# Fitting a nanobody around a helical glutamate

A glutamate projects from a helix of the target, with a second glutamate beside it and nonpolar side chains nearby. The target is a stress-response A/B barrel domain-containing protein from Gammaproteobacteria, and the binder is a nanobody. Every structure and binding outcome here is computed, not measured.

Target sequence: MIRHILLIKFKASVQSSQITAVKTLFETMPDKIEGVVDVEWGLNDSPEGMNKNFTHAVLMTFADEAARARYLPHPQHEALKEEFVPLLDDIIVFDYPV

Starting nanobody: EVQLVESGGGLVQPGGSLRLSCAASGFTLSRSFMSWVRQAPGKGLEWIGRIGPTGVTNYNPSLESLVTISRDNSKNTLYLQMNSLRAEDTATYYCARNSDFAGKSVEDLDYWGQGTTVTVSS

Backbone model:
Amino acid sequence: MIRHILLIKFKASVQSSQITAVKTLFETMPDKIEGVVDVEWGLNDSPEGMNKNFTHAVLMTFADEAARARYLPHPQHEALKEEFVPLLDDIIVFDYPV
Amino acid sequence: EVQLVESGGGLVQPGGSLRLSCAASGFTLSRSFMSWVRQAPGKGLEWIGRIGPTGVTNYNPSLESLVTISRDNSKNTLYLQMNSLRAEDTATYYCARNSDFAGKSVEDLDYWGQGTTVTVSS
């Protein structure tokens, strides 16, 4: 399996309703793309003062490398990016095998 | 039951403006990708554009300068603003729900309204 982590900083102009829509789009990916095993969405509530203004996280799990390779160019993922990427001030992407 | 009802069509002079409405029921419009499509008399269907759940819009490049898609989530209503209208913009205008996130054509639409007719004439 592969973990795919997104740490998200939204633009200051982004409304809470837009963030909720992005959450829903991510959470539908297991149903739309073969090999997307799971998606978790969370608020950054770390109390340590090291958040660097990243407020949200996505943890996506792929079945294997082939599943990730199908996901990245997939039309459903491209449509998700069209909705998501314009809202970003910054993003960190971190992948690792498990 | 999913329903879409367009309104706001009518007669408008060349160079005029018009805003069409699409009232949605049976689903939450703000969680869907929604499209506008038109059909001129004797012509095929022409995809105008869409709005996604975050409010991001995508337009047919040939119409991008003439149209604006928006929505009011509190009224579950989609809008099409049209400006600088020409005789060739005479058509029946439909709102429709996208069946597929990736879709930017008429083949990707699963539910359609009945249409509202716009006539651009002196």

Numbering runs sequentially along each chain, without an antibody scheme. That first glutamate is target Glu83, against which binder Phe33 in CDR1 and Pro53, Thr54 and Val56 in CDR2 rest. Binder Arg50 and Lys104 form salt bridges with target Glu82, while binder Phe101 in CDR3 lies against target Leu25 and Met29.

All swaps are in the binder. Each candidate is compared with the parent, the best design so far, and its swaps are dropped unless it becomes the new parent.

## Valine 56 to lysine, asparagine 58 to tyrosine

What do a positive charge and an aromatic ring do beside the glutamates?

Prediction: The pair is computed to be strongly unfavorable. In the parent, Val56 lies against target Glu83 and Asn58 grazes target Glu82. The candidate cannot be placed reliably, so an opposite charge nearby is apparently not enough.

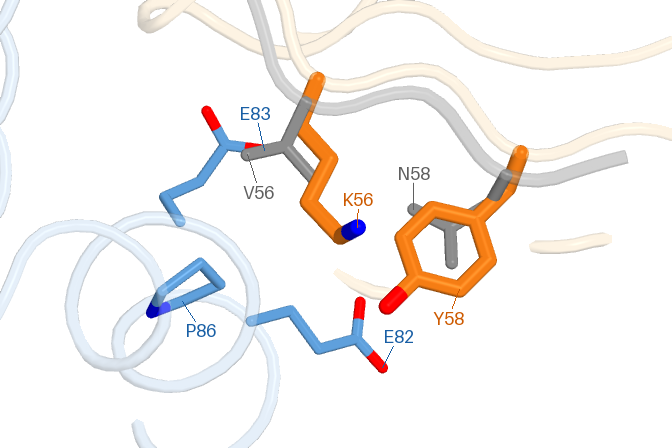
Valine 56 to lysine and asparagine 58 to tyrosine, with old side chains gray, new ones orange, and target Glu82, Glu83 and Pro86 blue. Here and below, any dashes link polar atoms that lie close in one sampled model; the description keeps to bonds found in a majority of the models.

## Glycine 52 to tyrosine, valine 56 to lysine

How does that lysine fare with the ring elsewhere in CDR2?

Prediction: This candidate is predicted to bind far worse. Binder Gly52 only brushes target Glu83, and a ring may not fit there, but no dependable structure emerges to show it.

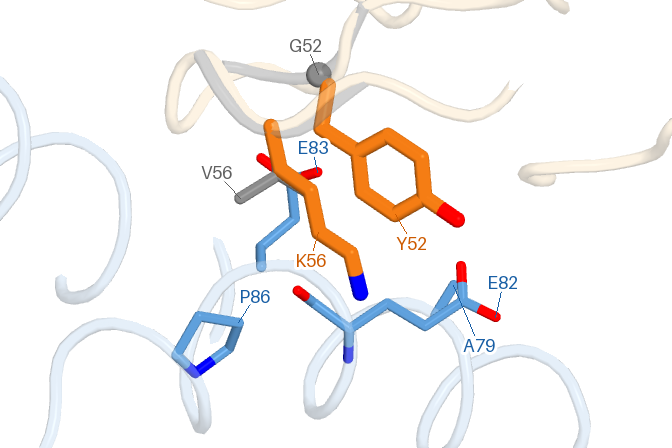
Glycine 52 to tyrosine and valine 56 to lysine, overlaid on the parent's pose near target Glu82 and Glu83.

## Glycine 52 to glutamate, aspartate 100 to tyrosine

What if CDR2 gains an acid while CDR3 loses one?

Prediction: The predicted effect is sharply negative. The parent's Asp100 hydrogen-bonds to target Gln76, and the new contacts are uncertain. Losing that bond could matter, as could repulsion between binder Glu52 and target Glu83.

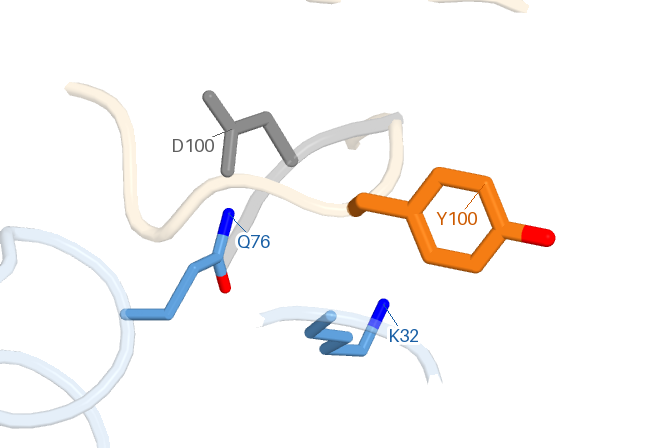
Aspartate 100 to tyrosine, overlaid on the parent's pose near target Lys32 and Gln76.

## Valine 56 to arginine, asparagine 58 to histidine

Do these side chains suit the acidic patch?

Prediction: They are predicted to weaken binding greatly. No trustworthy arrangement appears. Like lysine, arginine replaces a compact, branched contact on target Glu83 with a flexible chain, which may pack less well.

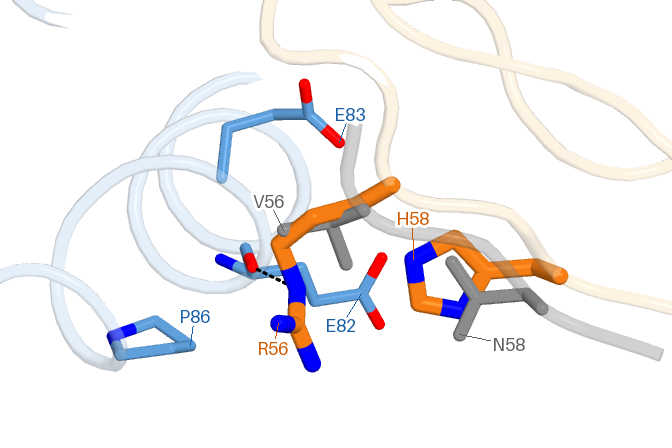
Valine 56 to arginine and asparagine 58 to histidine, beside target Glu82, Glu83 and Pro86.

## Glycine 52 to tyrosine, alanine 102 to leucine

What happens when two small residues grow?

Prediction: The result is a much poorer predicted binder. The parent's Ala102 sits against target Pro75, and its Gly52 skims target Glu83. Crowding at either is plausible, though the candidate's position is unresolved.

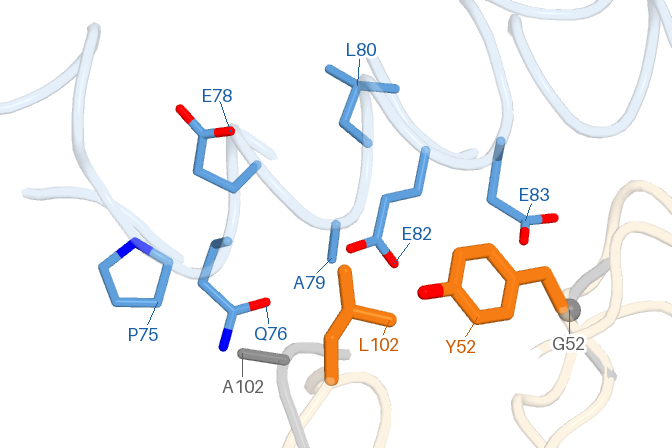
Glycine 52 to tyrosine and alanine 102 to leucine, overlaid on the parent's pose near target Pro75, Ala79 and Glu83.

## Proline 53 to lysine, threonine 54 to histidine

How does the tip of CDR2 take larger polar residues?

Prediction: These swaps are computed to be highly unfavorable. The parent's Thr54 hydrogen-bonds to both the side chain and backbone of target Glu83, and through its own backbone to target Gln18. Histidine may disrupt this network, but without a credible complex, lysine remains a suspect too.

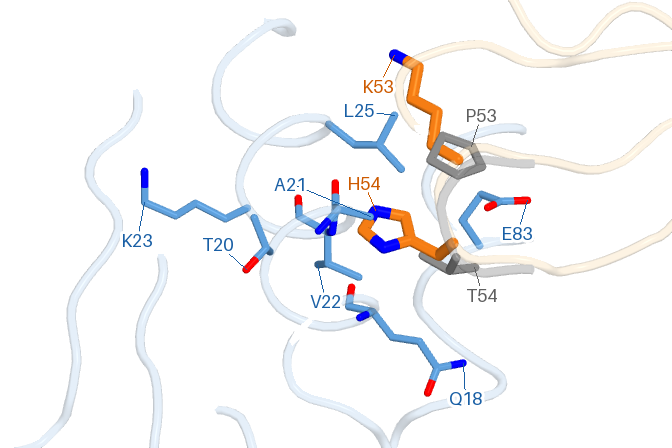
Proline 53 to lysine and threonine 54 to histidine, overlaid on the parent's pose near target Gln18, Leu25 and Glu83.

## Asparagine 58 to tyrosine, asparagine 98 to aspartate

What does this tyrosine do when paired with a CDR3 acid?

Prediction: Predicted binding is essentially unchanged, so the parent stays. Neither new residue holds a lasting contact. Binder Ser99 gains a backbone hydrogen bond to target Lys32, and binder Asp100 now bonds to target Gln76 through its backbone. Tolerance of tyrosine here suggests that lysine was the first candidate's problem.

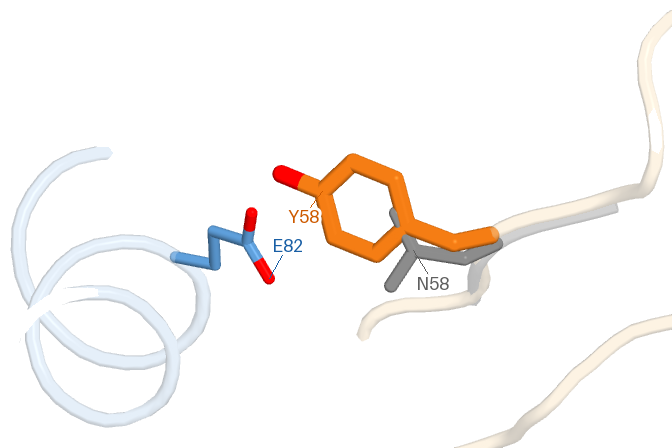
Asparagine 58 to tyrosine, beside target Glu82.

## Proline 53 to leucine, valine 56 to isoleucine

What follows from larger aliphatic residues on either side of binder Thr54?

Prediction: The pair is predicted to strengthen binding and gives the new parent. Binder Leu53 reaches target Thr24 and Leu25 and makes a backbone hydrogen bond to target Glu83, which proline, lacking an amide hydrogen, cannot donate. Binder Ile56 still meets target Glu83 and adds target Pro86. Either swap may supply the gain.

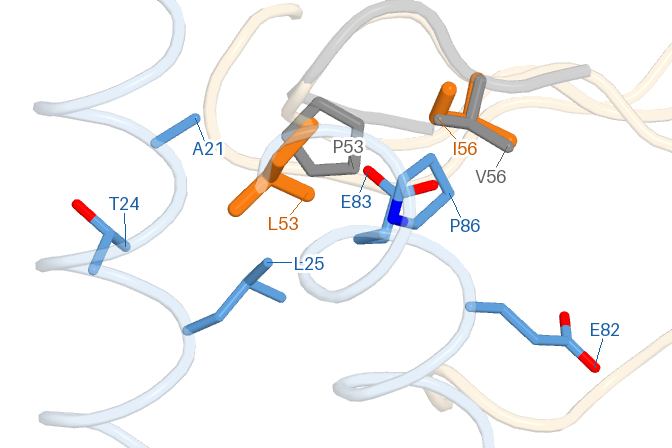
Proline 53 to leucine and valine 56 to isoleucine, with target Thr24, Leu25, Glu83 and Pro86.

## Glycine 52 to histidine, alanine 102 to tryptophan

How does this parent respond to a new ring in both CDR2 and CDR3?

Prediction: It is predicted to bind much worse. The candidate finds no convincing placement. Both swaps enlarge small residues near the helix carrying target Glu83, so lack of room is a reasonable guess.

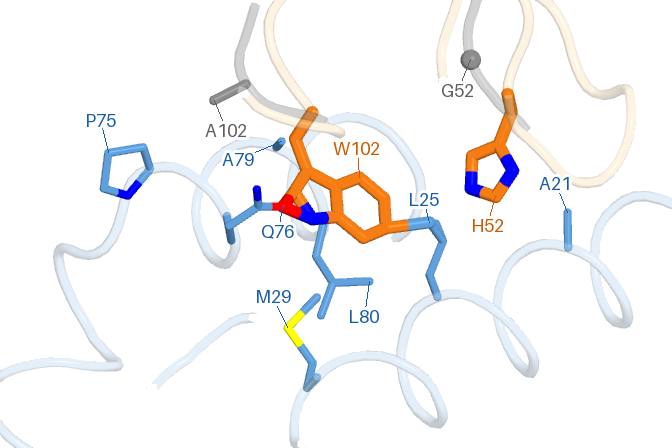
Glycine 52 to histidine and alanine 102 to tryptophan, with target Leu25, Pro75 and Ala79.

## Threonine 54 to isoleucine, isoleucine 56 to arginine

Can CDR2 trade a hydroxyl at one position for a charge at another?

Prediction: The predicted effect is strongly negative. Isoleucine keeps threonine's branching, but its side chain cannot hydrogen-bond to target Glu83, and arginine replaces the nonpolar contact with target Pro86. The modelled complex is too uncertain to separate these explanations.

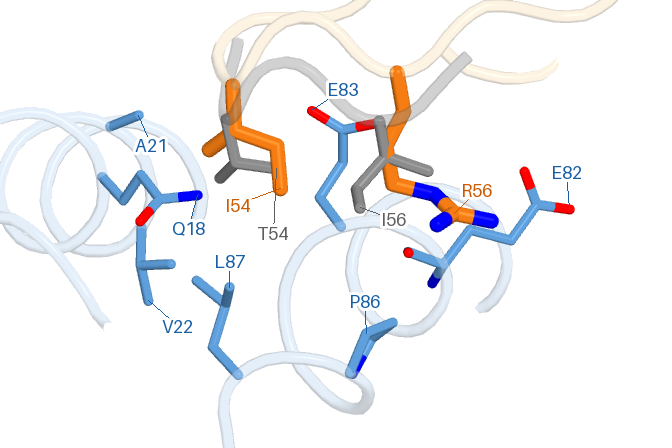
Threonine 54 to isoleucine and isoleucine 56 to arginine, near target Gln18, Glu83 and Pro86.

## Threonine 54 to isoleucine, aspartate 100 to glycine

And if the same isoleucine comes with a glycine in CDR3?

Prediction: This is a far poorer predicted binder. Its geometry is unsettled. The missing hydroxyl near target Glu83 is again a possible cause, although glycine also removes a side chain resting on target Gln76.

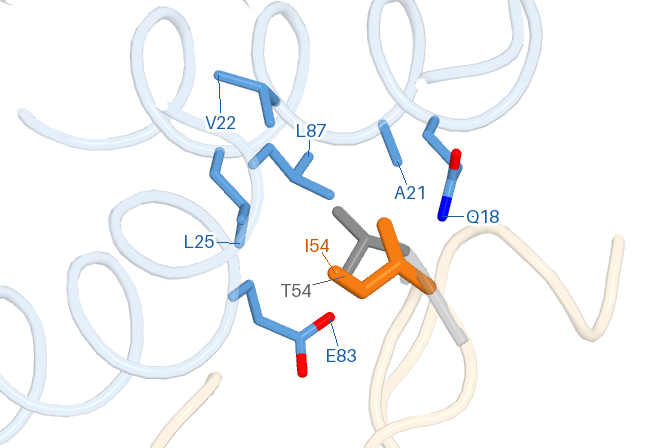
Threonine 54 to isoleucine, among target Gln18, Ala21, Glu83 and Leu87.

## Aspartate 100 to asparagine, lysine 104 to arginine

Do two conservative CDR3 swaps make a difference?

Prediction: They are computed to be unfavorable. Binder Arg104 preserves the salt bridge to target Glu82, but binder Asn100 only skims target Gln76, where aspartate sat closely. Binder Thr54 also loses target Ala21, so looser packing may be responsible.

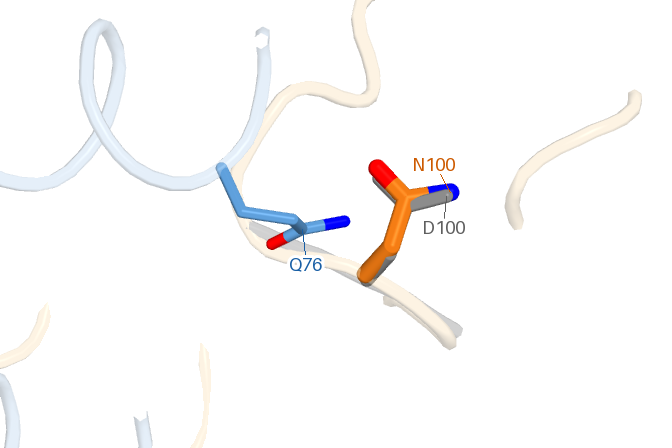
Aspartate 100 to asparagine, beside target Gln76.

## Isoleucine 56 to valine, phenylalanine 101 to lysine

What if valine returns and a CDR3 ring gives way to a charge?

Prediction: Binding is predicted to weaken. The parent's Phe101 lies across target Leu25, Thr28, Met29 and Lys32, whereas lysine merely grazes target Pro75 and Gln76. A largely nonpolar patch edged by a positive charge probably suits lysine poorly. Binder Val56 also gives up target Pro86, so the blame may be shared.

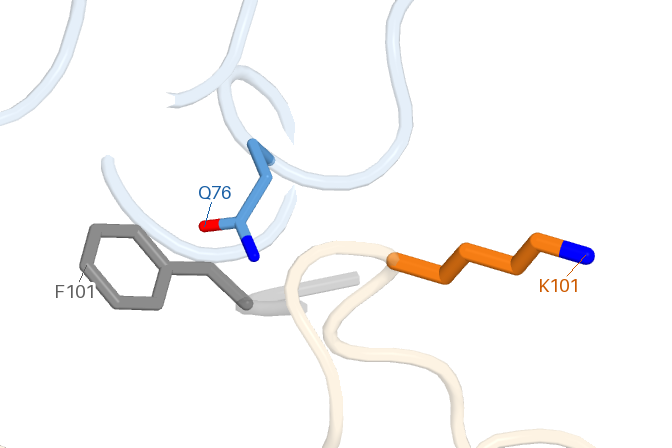
Phenylalanine 101 to lysine near target Gln76, with the parent overlaid on the new pose.

## Asparagine 58 to phenylalanine, serine 99 to alanine

What comes of making two peripheral polar residues nonpolar?

Prediction: The candidate is predicted to bind far better and becomes the parent. Binder Phe58 rests against target Glu82, which asparagine hardly reached. Binder Ala99 has no persistent contact, but neighboring Asp100 gains a salt bridge to target Lys32, perhaps through a loop adjustment. Either change could outweigh binder Phe101 losing target Met29 and its backbone bond to target Gln76.

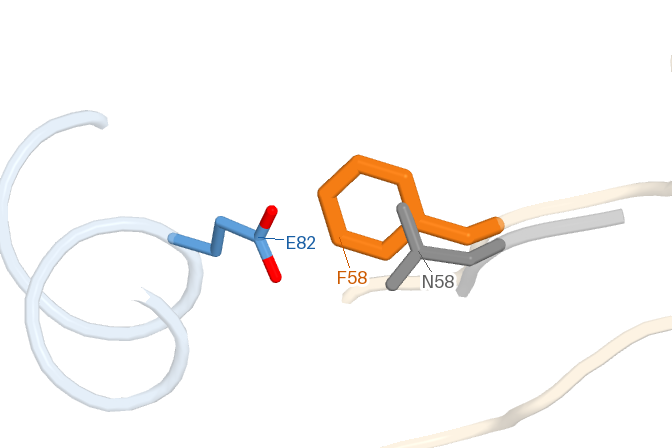
Asparagine 58 to phenylalanine, beside target Glu82.

## Arginine 31 to glutamine, phenylalanine 101 to methionine

Can a flexible nonpolar chain replace the ring while CDR1 sheds a charge?

Prediction: The predicted effect is negative. Binder Met101 loses target Thr28 but adds target Met29, Ala79 and Leu80, so wider reach is no guarantee. The cost may lie in binder Asp100 losing its salt bridge to target Lys32. Binder Gln31 also drops arginine's faint contact with target Thr24.

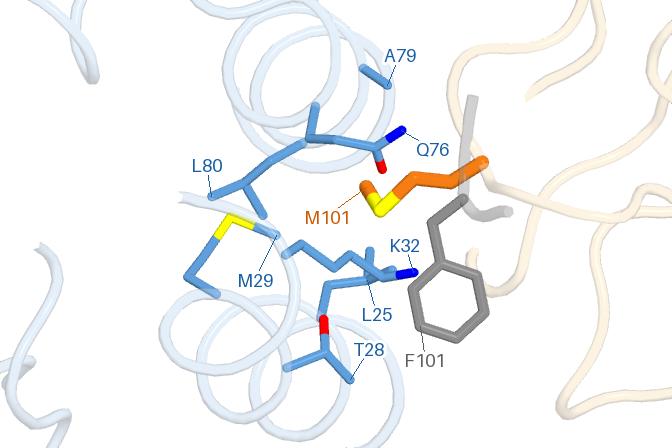
Phenylalanine 101 to methionine, among target Leu25, Met29, Lys32 and Leu80.

## Phenylalanine 33 to glycine, leucine 53 to isoleucine

What happens when CDR1 loses a ring and a CDR2 branch shifts?

Prediction: The pair is predicted to weaken binding severely. Binder Gly33 loses the ring's contacts with target Leu25 and Glu83. Binder Ile53 keeps leucine's contacts and adds target Ala21, making the missing ring the likelier cause, although binder Ile56 also slips off target Pro86.

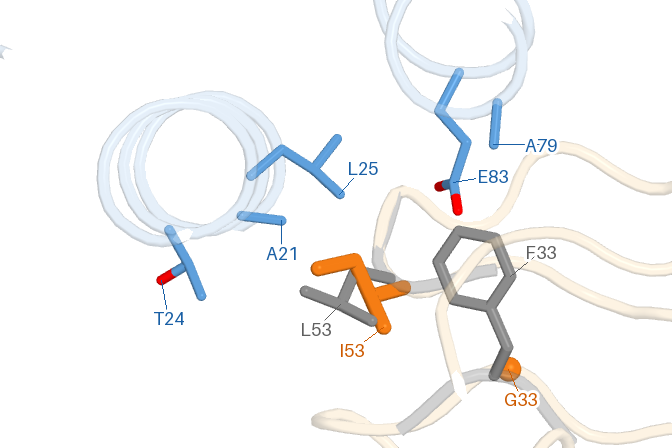
Phenylalanine 33 to glycine and leucine 53 to isoleucine, with target Ala21, Leu25 and Glu83.

## Threonine 54 to alanine, isoleucine 56 to arginine

How does arginine fare alongside a smaller loop tip?

Prediction: This combination is computed to be very unfavorable. Binder Ala54 keeps a backbone bond to target Glu83 but loses threonine's other hydrogen bonds and its contact with target Leu87. Binder Arg56 leaves target Pro86 and lies against both glutamates without a salt bridge, while binder Lys104 loses its bridge to target Glu82.

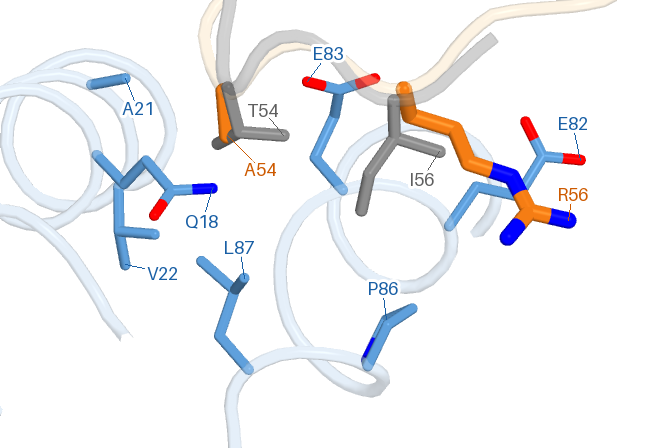
Threonine 54 to alanine and isoleucine 56 to arginine, near target Glu82, Glu83, Pro86 and Leu87.

## Arginine 31 to methionine, alanine 102 to glycine

What about a nonpolar chain in CDR1 and one methyl fewer in CDR3?

Prediction: This is a better predicted binder, and both swaps carry forward. Binder Met31 settles against target Thr24, which arginine only brushed. Binder Gly102 scarcely meets the target, but neighboring Phe101 regains target Met29 and its backbone bond to target Gln76. Glycine may let the loop seat better, though neither swap is tested alone.

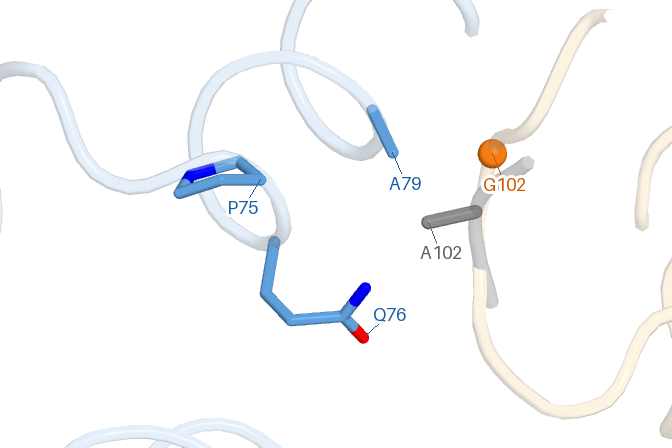
Alanine 102 to glycine, near target Pro75, Gln76 and Ala79.

## Leucine 53 to tryptophan, phenylalanine 58 to tyrosine

What does enlarging two CDR2 contact residues do?

Prediction: It is predicted to weaken binding substantially. Binder Trp53 retains target Thr24, Leu25 and the backbone bond to target Glu83, and binder Tyr58 still meets target Glu82. The contacts do not explain the drop.

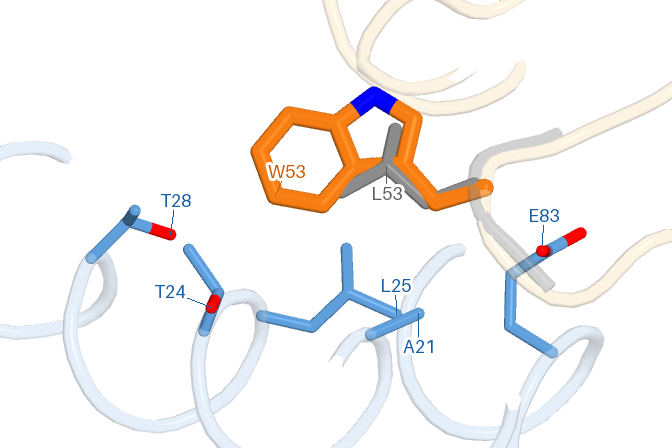
Leucine 53 to tryptophan, among target Thr24, Leu25 and Glu83.

## What this target wants from a binder

The best design overall is the candidate that introduces arginine 31 to methionine and alanine 102 to glycine. It inherits proline 53 to leucine, valine 56 to isoleucine, asparagine 58 to phenylalanine and serine 99 to alanine. Its interface is modelled with confidence, and it is predicted to bind far better than the start.

Final nanobody: EVQLVESGGGLVQPGGSLRLSCAASGFTLSMSFMSWVRQAPGKGLEWIGRIGLTGITFYNPSLESLVTISRDNSKNTLYLQMNSLRAEDTATYYCARNADFGGKSVEDLDYWGQGTTVTVSS

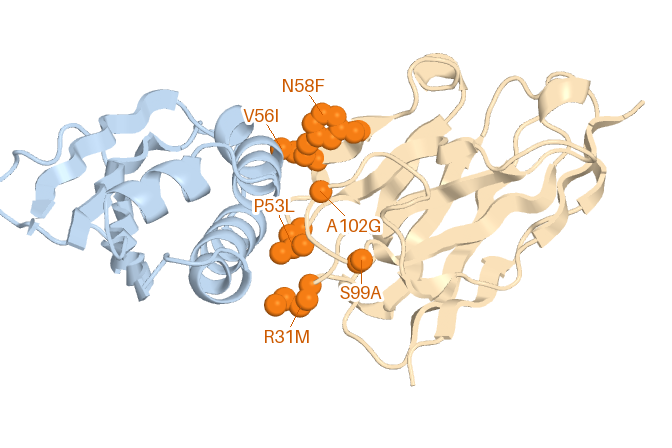
The final complex, with the target pale blue, the binder pale orange and side chains that differ from the start as orange spheres.

The predictions favor surrounding target Glu83 with hydrogen bonds and nonpolar packing. On the binder, that means threonine at 54, a ring at 33, and branched aliphatic residues at 53 and 56, best seen as leucine and isoleucine. Target Glu82 takes salt bridges from binder Arg50 and Lys104, with binder Phe58 alongside.

Elsewhere they favor binder Phe101 over target Leu25 and Met29, binder Asp100 between target Lys32 and Gln76, binder Met31 on target Thr24, and small residues at binder positions 99 and 102.

They disfavor enlarging binder Gly52, replacing binder Thr54, Phe33 or Phe101, putting a positive charge at 56, adding bulk at 102, and combining tryptophan at 53 with tyrosine at 58. Because the swaps all come in pairs, each single-position preference remains an inference.